# Antibody substitutions against spermine/spermidine acetyltransferase

The target is spermine/spermidine acetyltransferase from Vibrionaceae: MSLELRKINQHNFYEICQLKVAPHQRNLVDTNALSLAEANFMPCAWFKGVYLENVPIGFILINADPERLSLWRLMIDSSRQNKGYGREAIRLLKSELVKEFCVSELYTSVVPGPDSPIDFYISCGFQRTGEWVEGREIELSVSLVA

The starting antibody Fv, numbered sequentially along each chain: VH: QVQLQESGPGLVKPSETLSLTCTVSGFSVSEYQVHWVRQAPGKGLEWLGVIDSNGSTNYNTPFTSRLTISVDTSKNQFSLKLSSVTAADTAVYYCARRSSYGLAHWGQGTLVTVSS VL: EIVLTQSPDFQSVTPKEKVTITCRASQSVYKDLHWYQQKPDQSPKLLIKHASTLLSGIPSRFSGSGSGTDFTLTINSLEAEDAATYYCQQKRGSPLTFGQGTKLEIK

The two are predicted to dock like this:
């Protein structure tokens, strides 16, 4: 049983758009349909579906700015959460980003609070940079080099 | 307030192991990485390595066989050990906390002299 | 390894004058180039992040510019307390590297 990251195209985008976060996460994470629409207007969008044995379970969106990579969206379908799939998806993502972009770090940011994913990202090896994004979000980064 | 403080013996004999501790306050070692940098007298800054909160390390190439950086979350401390020292390892040793850019918070440094 | 070469190594300067220090990277670091000031017997102090952004509390006479491989630190009206050694540093590649330093002394 293994995860893989797959390109999203005309044959699988609809099933990716059917994936949903839990109701309490809805205001924290844009829908996959909105994220795919936004990606069309980003100069540096990089995105993948997360698959478990040919079944879509999640979605990843990266802003692949050559000056720094930023993770903008990571979601696992609500029926598949709390099974370690988010952590494994991050591991695979790090491996693919190193190969494709030759960069040393991946950044992300999170809103603090009781439903914040900060502990999840720290468990994946992300660390606080000591900076804040737009004064609202805690900036984190993870090394892509072992 | 973010503070870092290096400590350890100021004199180490050649061939022995240099051992330093960085005690931190104002932040959790479980959330931030810490870097070690040294400066030989009258010379420039030399990056030694970094440790992530999960214990993963990355060392500068000349030091990979001699350097060990570790973290003790219960004591809020980082440690550096450099084995088989020579006079060339005489330097002021700093620990520093990163930011999204460079190293924004530094300890005051501790001089270690390698001499018989 | 990304090598940073600063110029000059040393400069004797007069107060109120403009001082320019350069840093050249052996390969592109984009804007991931940062400047430090180190006064005698003190720890390095981060002055400028991401090539051109001054840290809080740093006097506006300091400025940075550049991207890619060529970077400049400028002190527009030098003051006596600016006598120090200046280092550039990159975080784009591993290992982290510093330039060799530029020492400024007051004439």
């Amino acid at each position: 049983m293994s995860l893989e990251l797959r390109k999203i195209n005309q044959h699988n985008f609809y099933e990716i758009c059917q994936l949903k976060v839990a109701p309490h996460q809805r205001n924290l994470v844009d829908t996959n349909a909105l994220s795919l629409a936004e990606a069309n207007f980003m100069p540096c969008a990089w995105f993948k579906g997360v698959y478990l044995e040919n079944v879509p379970i999640g979605f990843i969106l990266i802003n692949a700015d050559p000056e720094r990579l930023s993770l903008w969206r990571l979601m696992i379908d609500s029926s598949r959460q709390n099974k370690g799939y988010g952590r494994e998806a991050i591991r695979l993502l790090k491996s693919e980003l190193v190969k494709e972009f030759c960069v040393s770090e991946l950044y992300t940011s999170v809103v603090p609070g009781p439903d914040s994913p900060i502990d999840f990202y720290i468990s994946c090896g992300f660390q606080r940079t000591g900076e804040w994004v737009e004064g609202r979000e805690i900036e984190l980064s993870v090394s892509l080099v072992a | 307030q973010v503070q870092l403080q290096e400590s350890g013996p100021g004199l180490v004999k050649p061939s022995e192991t240099l051992s330093l501790t960085c005690t931190v306050s104002g932040f959790s070692v479980s959330e931030y990485q810490v870097h070690w940098v040294r400066q030989a007298p009258g010379k420039g800054l030399e990056w030694l390595g970094v440790i992530d909160s999960n214990g993963s390390t990355n060392y500068n190439t000349p030091f990979t066989s001699r350097l060990t950086i570790s973290v003790d979350t219960s004591k809020n401390q980082f440690s550096l050990k450099l084995s088989s020292v020579t006079a060339a390892d005489t330097a002021v040793y700093y620990c520093a906390r990163r930011s999204s850019y460079g190293l924004a918070h530094w300890g005051q440094g501790t001089l270690v002299t390698v001499s018989s | 390894e990304i090598v940073l070469t600063q110029s000059p190594d040393f400069q004797s300067v007069t107060p109120k004058e403009k001082v320019t220090i350069t840093c050249r990277a052996s390969q592109s670091v984009y804007k991931d180039l940062h400047w430090y000031q180190q006064k005698p017997d003190q720890s390095p102090k981060l002055l400028i992040k991401h090539a051109s952004t001054l840290l809080s509390g740093i006097p506006s006479r300091f400025s940075g510019s550049g991207s890619g491989t060529d970077f400049t630190l400028t002190i527009n009206s030098l003051e006596a307390e600016d006598a120090a050694t200046y280092y550039c540093q990159q975080k784009r590649g591993s290992p982290l590297t510093f330039g060799q330093g530029t020492k400024l002394e007051i004439k």

None of these antibodies has been made or tested; all structures and binding effects are predictions.

## Step 1: Heavy-chain Y32->S

Heavy-chain Y32, in CDR-H1, rests against target R128 and G130. Does predicted binding survive Y32->S intact?

No, it weakens sharply, and the starting antibody remains the working design. The variant cannot be placed reliably on the target. Serine keeps a hydroxyl but gives up the ring, so it probably cannot cover the flat patch formed by the arginine's long side chain and the glycine's exposed backbone.

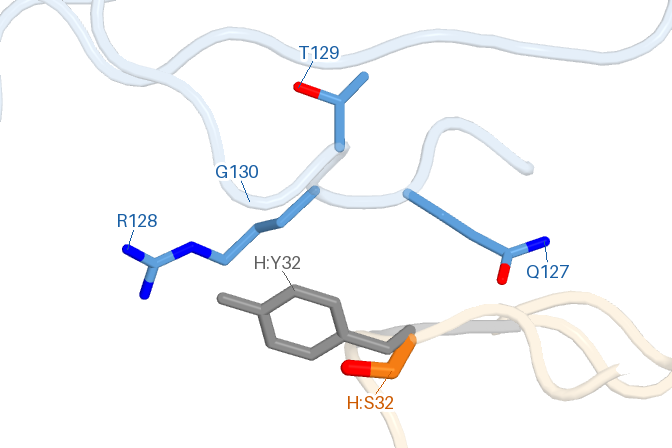
Heavy-chain Y32->S near target R128 and G130, with the old side chain gray, the new one orange and target residues blue. Only one of the repeated predictions is pictured each time, with dashes for its possible hydrogen bonds; the discussion ignores those that don't recur across predictions.

## Step 2: Heavy-chain R98->K

Heavy-chain R98, in CDR-H3, forms a salt bridge with target E105 and a hydrogen bond with target S141, both on strands. Is R98->K a predicted upgrade over the working design?

No, it's a downgrade, so R98 stays. No dependable binding geometry emerges. Lysine preserves the positive charge, which suggests that charge alone is insufficient: arginine's longer reach and branched tip may be needed to engage both partners at once.

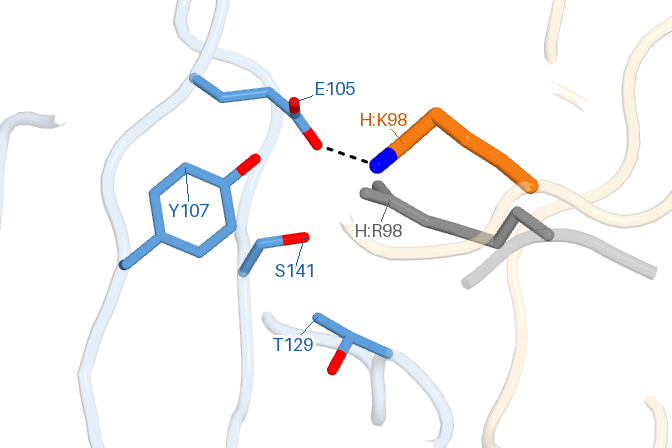
Heavy-chain R98->K with target E105, Y107, T129 and S141.

## Step 3: Light-chain K91->D

Light-chain K91, in CDR-L3, also forms a salt bridge with target E105. How is the K91->D variant expected to fare against the target, compared with the working design?

It fares worse and is set aside. Its contacts are uncertain, but reversing the charge presumably trades attraction to the glutamate for repulsion.

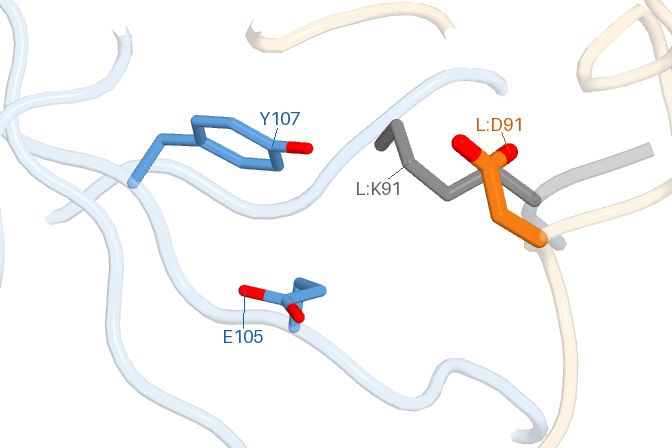
Light-chain K91->D with target E105 and Y107.

## Step 4: Heavy-chain Y32->Q

The ring of heavy-chain Y32 lies against target R128 and G130. Does modelled binding come through Y32->Q intact?

No, it weakens greatly, and the tyrosine stays. The model gives no trustworthy arrangement of the complex. Glutamine is longer than serine, but its flexible, polar side chain is probably still a poor substitute for a broad ring when nothing else changes.

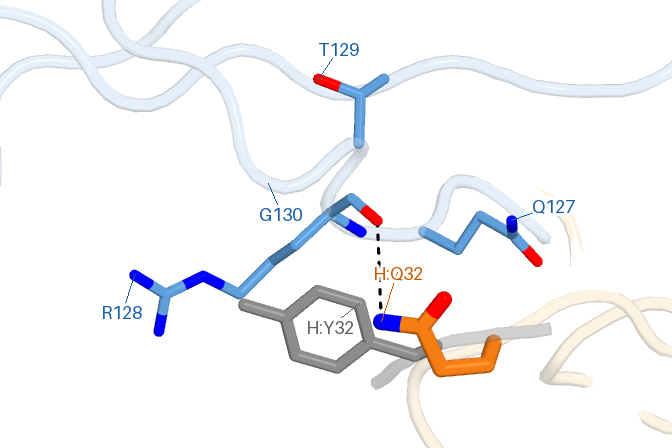
Heavy-chain Y32->Q beside target Q127 through G130.

## Step 5: Light-chain Y30->G and R92->Y

Light-chain Y30, in CDR-L1, leans on target loop residues P66 and E67. Light-chain R92, in CDR-L3, hydrogen-bonds to the backbone of target P66, touches target V103 and uses its own backbone to bond with target S104. Are Y30->G and R92->Y together an upgrade for predicted binding?

No, they are a downgrade, and the pair is dropped. The new contacts cannot be read with confidence. Glycine removes a ring from the interface and may loosen its loop, but this step alone cannot separate the effects of the two substitutions.

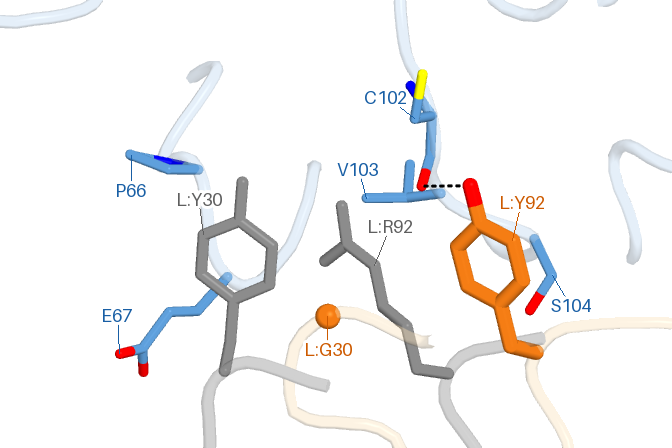
Light-chain Y30->G and R92->Y with target P66, E67, V103 and S104.

## Step 6: Heavy-chain Y32->Q and light-chain R92->H

Heavy-chain Y32 covers target R128 and G130, while light-chain R92 engages target P66, V103 and S104. How does a variant with Y32->Q and R92->H compare with the working design in the predictions?

It fares about equally and is not carried forward. The antibody shifts on the target. Heavy-chain Q32 only grazes target Q127, while light-chain H92 lies against target E67, bonds to that residue's backbone and makes backbone hydrogen bonds with target S104.

Elsewhere, heavy-chain E31 loses its hold on target R128. Heavy-chain D52 gains a salt bridge with target K94 and contact with target G125, and heavy-chain S53 bonds to the backbone of target I122. Since Y32->Q alone is predicted to be very costly, the histidine appears to compensate, perhaps by supporting this shifted fit.

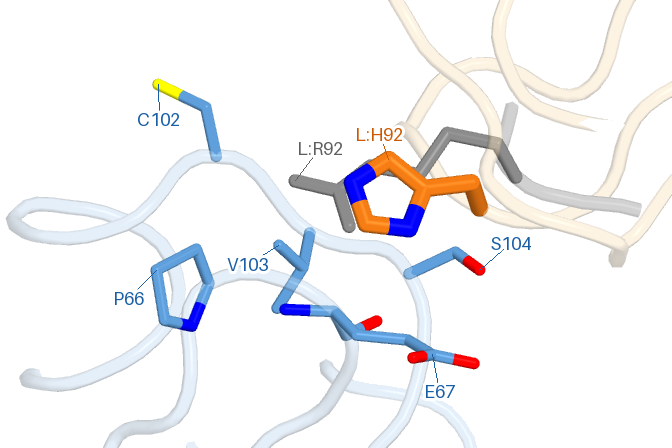
Light-chain R92->H with target P66, E67, V103 and S104.

## Step 7: Heavy-chain S100->N and light-chain R92->W

Heavy-chain S100, in CDR-H3, sits against target T129, bonds through its backbone to target Y107 and T129, and hydrogen-bonds to target E139. Light-chain R92 meets target P66, V103 and S104. Is binding expected to survive S100->N and R92->W intact?

No, it weakens severely, and neither is kept. No reliable placement is found. Asparagine may disturb the serine's hydrogen bonds, or the bulky tryptophan may crowd the target loops; either or both could be responsible.

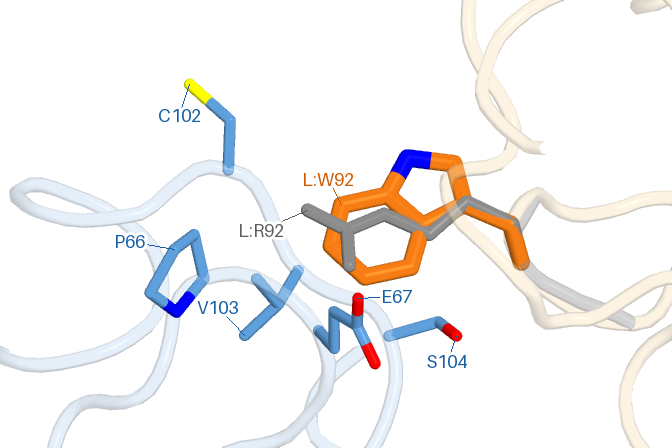
Light-chain R92->W beside target P66, E67 and C102 through S104.

## Step 8: Heavy-chain Y101->T

Heavy-chain Y101, in CDR-H3, has no consistent contact with the target. Is Y101->T an upgrade over the working design for computed binding?

Yes, it's a large upgrade, and this variant becomes the working design. T101 just brushes target E105 and Y107, while light-chain R92 takes over from light-chain K31 in resting against target E67.

These small changes do not explain so large a gain. One possibility is that the compact, branched threonine lets CDR-H3 settle into a shape that the bulky tyrosine hinders.

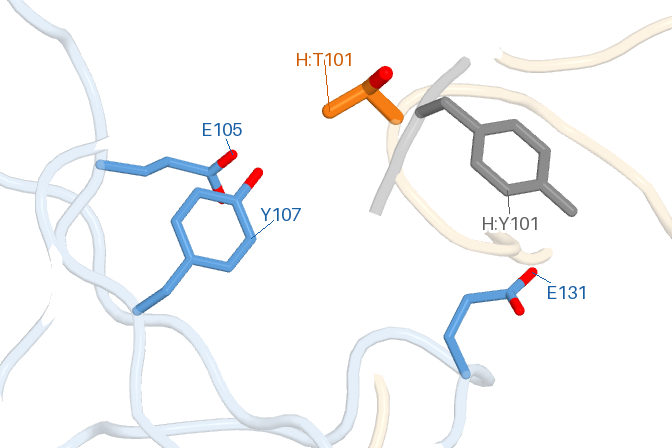
Heavy-chain Y101->T with target E105, Y107 and E131.

## Step 9: Heavy-chain Y32->E

In the new working design, heavy-chain Y32 hydrogen-bonds to target R128 as well as lying against it and target G130. How does the Y32->E variant fare in predicted binding?

It fares far worse, so Y32 remains. Glutamate could in principle pair with the arginine, but no credible complex emerges to support that. The lost ring is a likely cause, and a second negative charge beside heavy-chain E31 may add to the cost.

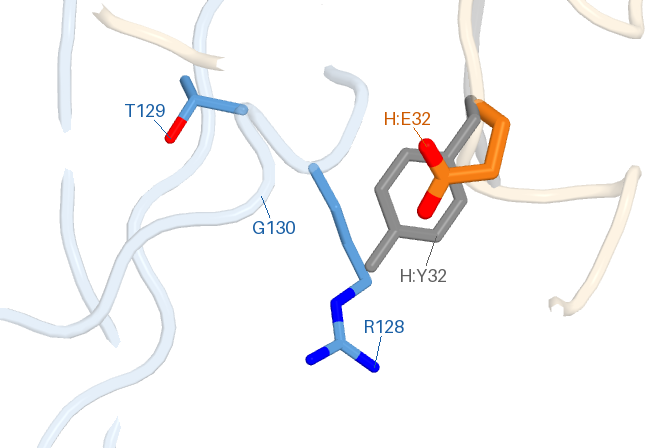
Heavy-chain Y32->E with target R128, T129 and G130.

## Step 10: Heavy-chain N54->D

Heavy-chain N54, in CDR-H2, makes only glancing contact with target G125. Does predicted binding survive N54->D intact?

Yes, intact, though with no clear gain, so the working design keeps N54. Aspartate skims G125 in the same way, and heavy-chain Q33 gains contact with target Q127. The two side chains have nearly the same shape, and the added charge finds no partner here, which probably explains the even result.

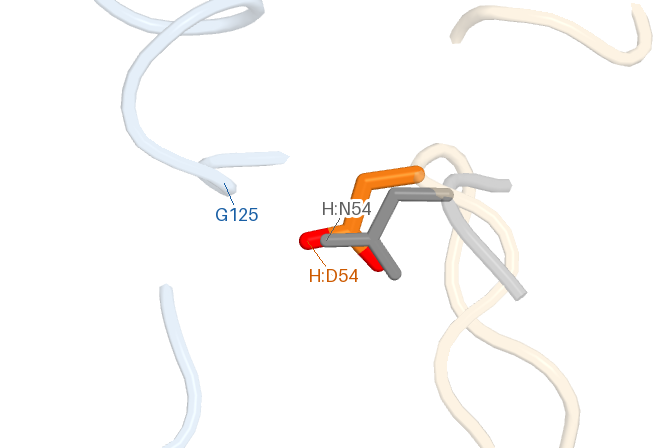
Heavy-chain N54->D beside target G125.

## Step 11: Heavy-chain S100->Y

Heavy-chain S100 now shares a backbone hydrogen bond with target T129 and touches target E131. Is S100->Y a modelled upgrade over the working design?

No, it's a sideways move, and serine stays. Tyrosine preserves the backbone bond and settles against target R68 and Y107, but light-chain D32 ends up near the similarly charged target E67. Repulsion may offset the added contact, or the backbone bond may simply matter more than the side chain.

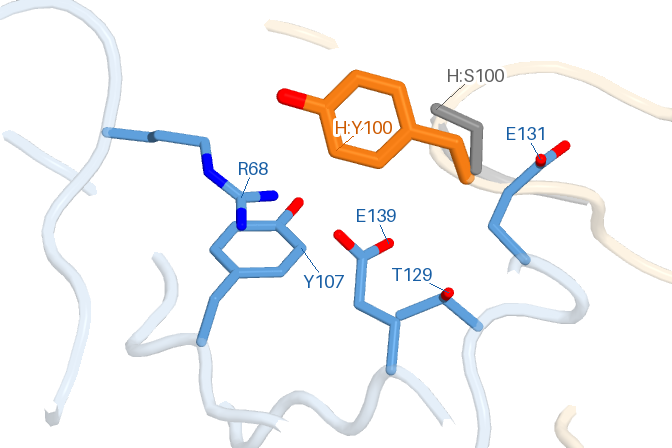
Heavy-chain S100->Y with target R68, Y107, T129 and E131.

## Step 12: Heavy-chain R98->S

Heavy-chain R98 now forms a salt bridge with target E105, hydrogen-bonds to target Y107 and S141, and lies along target T129. How is the R98->S variant predicted to fare?

It fares much worse and is discarded. Its position on the target is unresolved. Short, uncharged serine is unlikely to replace this network. Together with the lysine result, this suggests that the site needs arginine's charge, reach and hydrogen-bonding geometry.

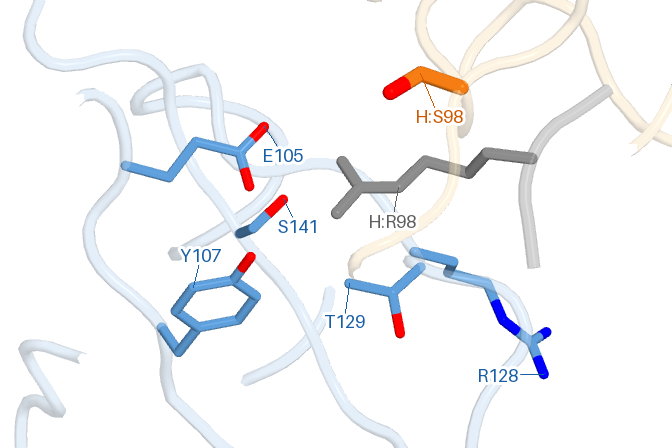
Heavy-chain R98->S with target E105, Y107, T129 and S141.

## Step 13: Heavy-chain Y32->R

Heavy-chain Y32 still bonds to target R128 and covers both it and target G130. Does computed binding hold up after Y32->R?

No, it weakens greatly, and the working design is unchanged. The model settles on no convincing fit. The new arginine may repel target R128, but since small, neutral and acidic replacements also do poorly on their own, the missing ring is the simplest shared explanation.

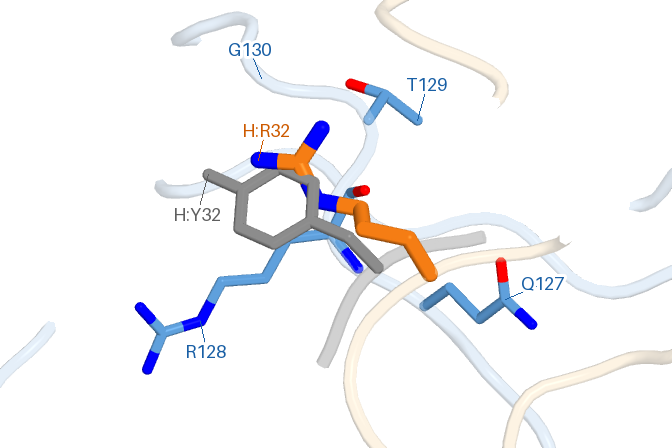
Heavy-chain Y32->R beside target Q127 through G130.

## Step 14: Heavy-chain I51->M and N54->D

In CDR-H2, heavy-chain I51 makes no lasting target contact, and heavy-chain N54 only grazes target G125. Are I51->M and N54->D together a predicted upgrade?

Yes, they are an upgrade, and both enter the working design. M51 lightly touches target Q127, while D54 presses against target G125 and forms a salt bridge with K94 on a target helix. The backbones of heavy-chain V29, S30 and Y32 gain hydrogen bonds to target Q127. In exchange, heavy-chain E31 loses its salt bridge with target R128 and its packing against that residue and target I122.

Because N54->D alone changes little, methionine may adjust the loop so that aspartate reaches the lysine. I51->M is never tried alone, so whether it needs the aspartate remains open.

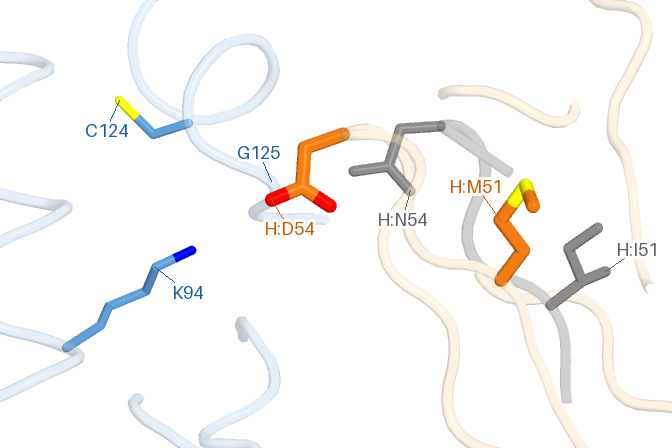
Heavy-chain I51->M and N54->D with target K94, C124 and G125.

## Step 15: Light-chain R92->Y

Light-chain R92 now hydrogen-bonds to the backbones of target P66 and E67, rests on E67, and bonds through its own backbone to target S104. How is the R92->Y variant expected to fare beside the working design?

It fares better and becomes the working design. Y92 keeps the P66 bond, the E67 contact and the S104 bond. It loses the bond to E67 but adds contact with target V103 and a backbone-to-backbone bond with S104. Heavy-chain D52 also gains a hydrogen bond to the backbone of target S143.

The ring probably fills the space between the two target loops while still allowing hydrogen bonding. This points toward light-chain Y30->G as the liability in step 5, although the surrounding sequence differs.

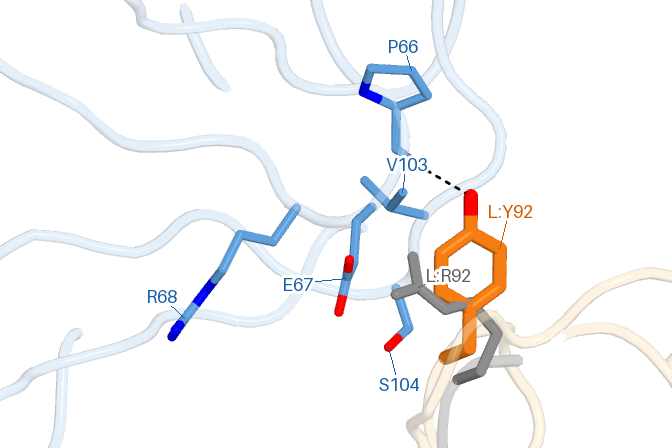
Light-chain R92->Y with target P66, E67, V103 and S104.

## What the predictions favor

The best design overall carries heavy-chain I51->M, N54->D and Y101->T with light-chain R92->Y. It is predicted to bind far better than the starting antibody, and its interface is modelled with confidence.

Its sequence is: VH: QVQLQESGPGLVKPSETLSLTCTVSGFSVSEYQVHWVRQAPGKGLEWLGVMDSDGSTNYNTPFTSRLTISVDTSKNQFSLKLSSVTAADTAVYYCARRSSTGLAHWGQGTLVTVSS VL: EIVLTQSPDFQSVTPKEKVTITCRASQSVYKDLHWYQQKPDQSPKLLIKHASTLLSGIPSRFSGSGSGTDFTLTINSLEAEDAATYYCQQKYGSPLTFGQGTKLEIK

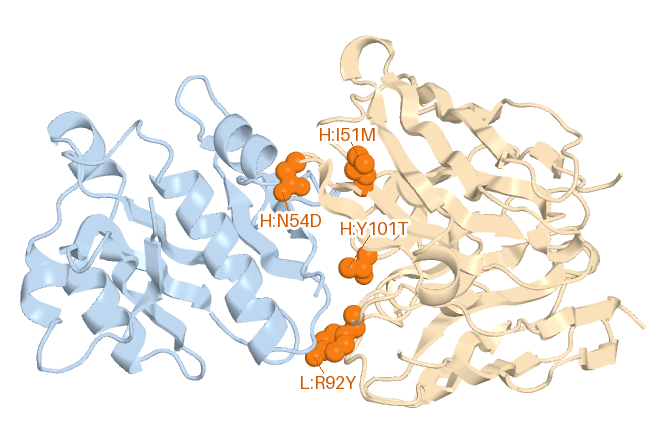
The whole final complex, with the target pale blue, the antibody pale orange and side chains that differ from the start as orange spheres.

The predictions favor positive charge facing target E105, supplied by arginine at heavy-chain 98 and lysine at light-chain 91. They also favor tyrosine at heavy-chain 32 against target R128, amid backbone hydrogen bonds from CDR-H1 and heavy-chain S100 to target Q127 through T129. Heavy-chain 100 accepts serine or tyrosine, whereas heavy-chain 101 does much better with compact threonine than with tyrosine.

On one flank, aspartate at heavy-chain 54 pairs with target K94 when methionine occupies heavy-chain 51. On the other, tyrosine at light-chain 92 spans the target loops bearing P66 and S104, with light-chain Y30 alongside. Light-chain K49 pairs with target E131, though no substitution probes its importance.

For predicted binding, the changes to avoid are replacing heavy-chain R98, even with lysine, putting an acid at light-chain 91, and probably stripping the ring from light-chain 30. Swapping heavy-chain Y32 for a polar or charged side chain without a ring is also disfavored: the only such variant that breaks even has a second substitution and a shifted fit.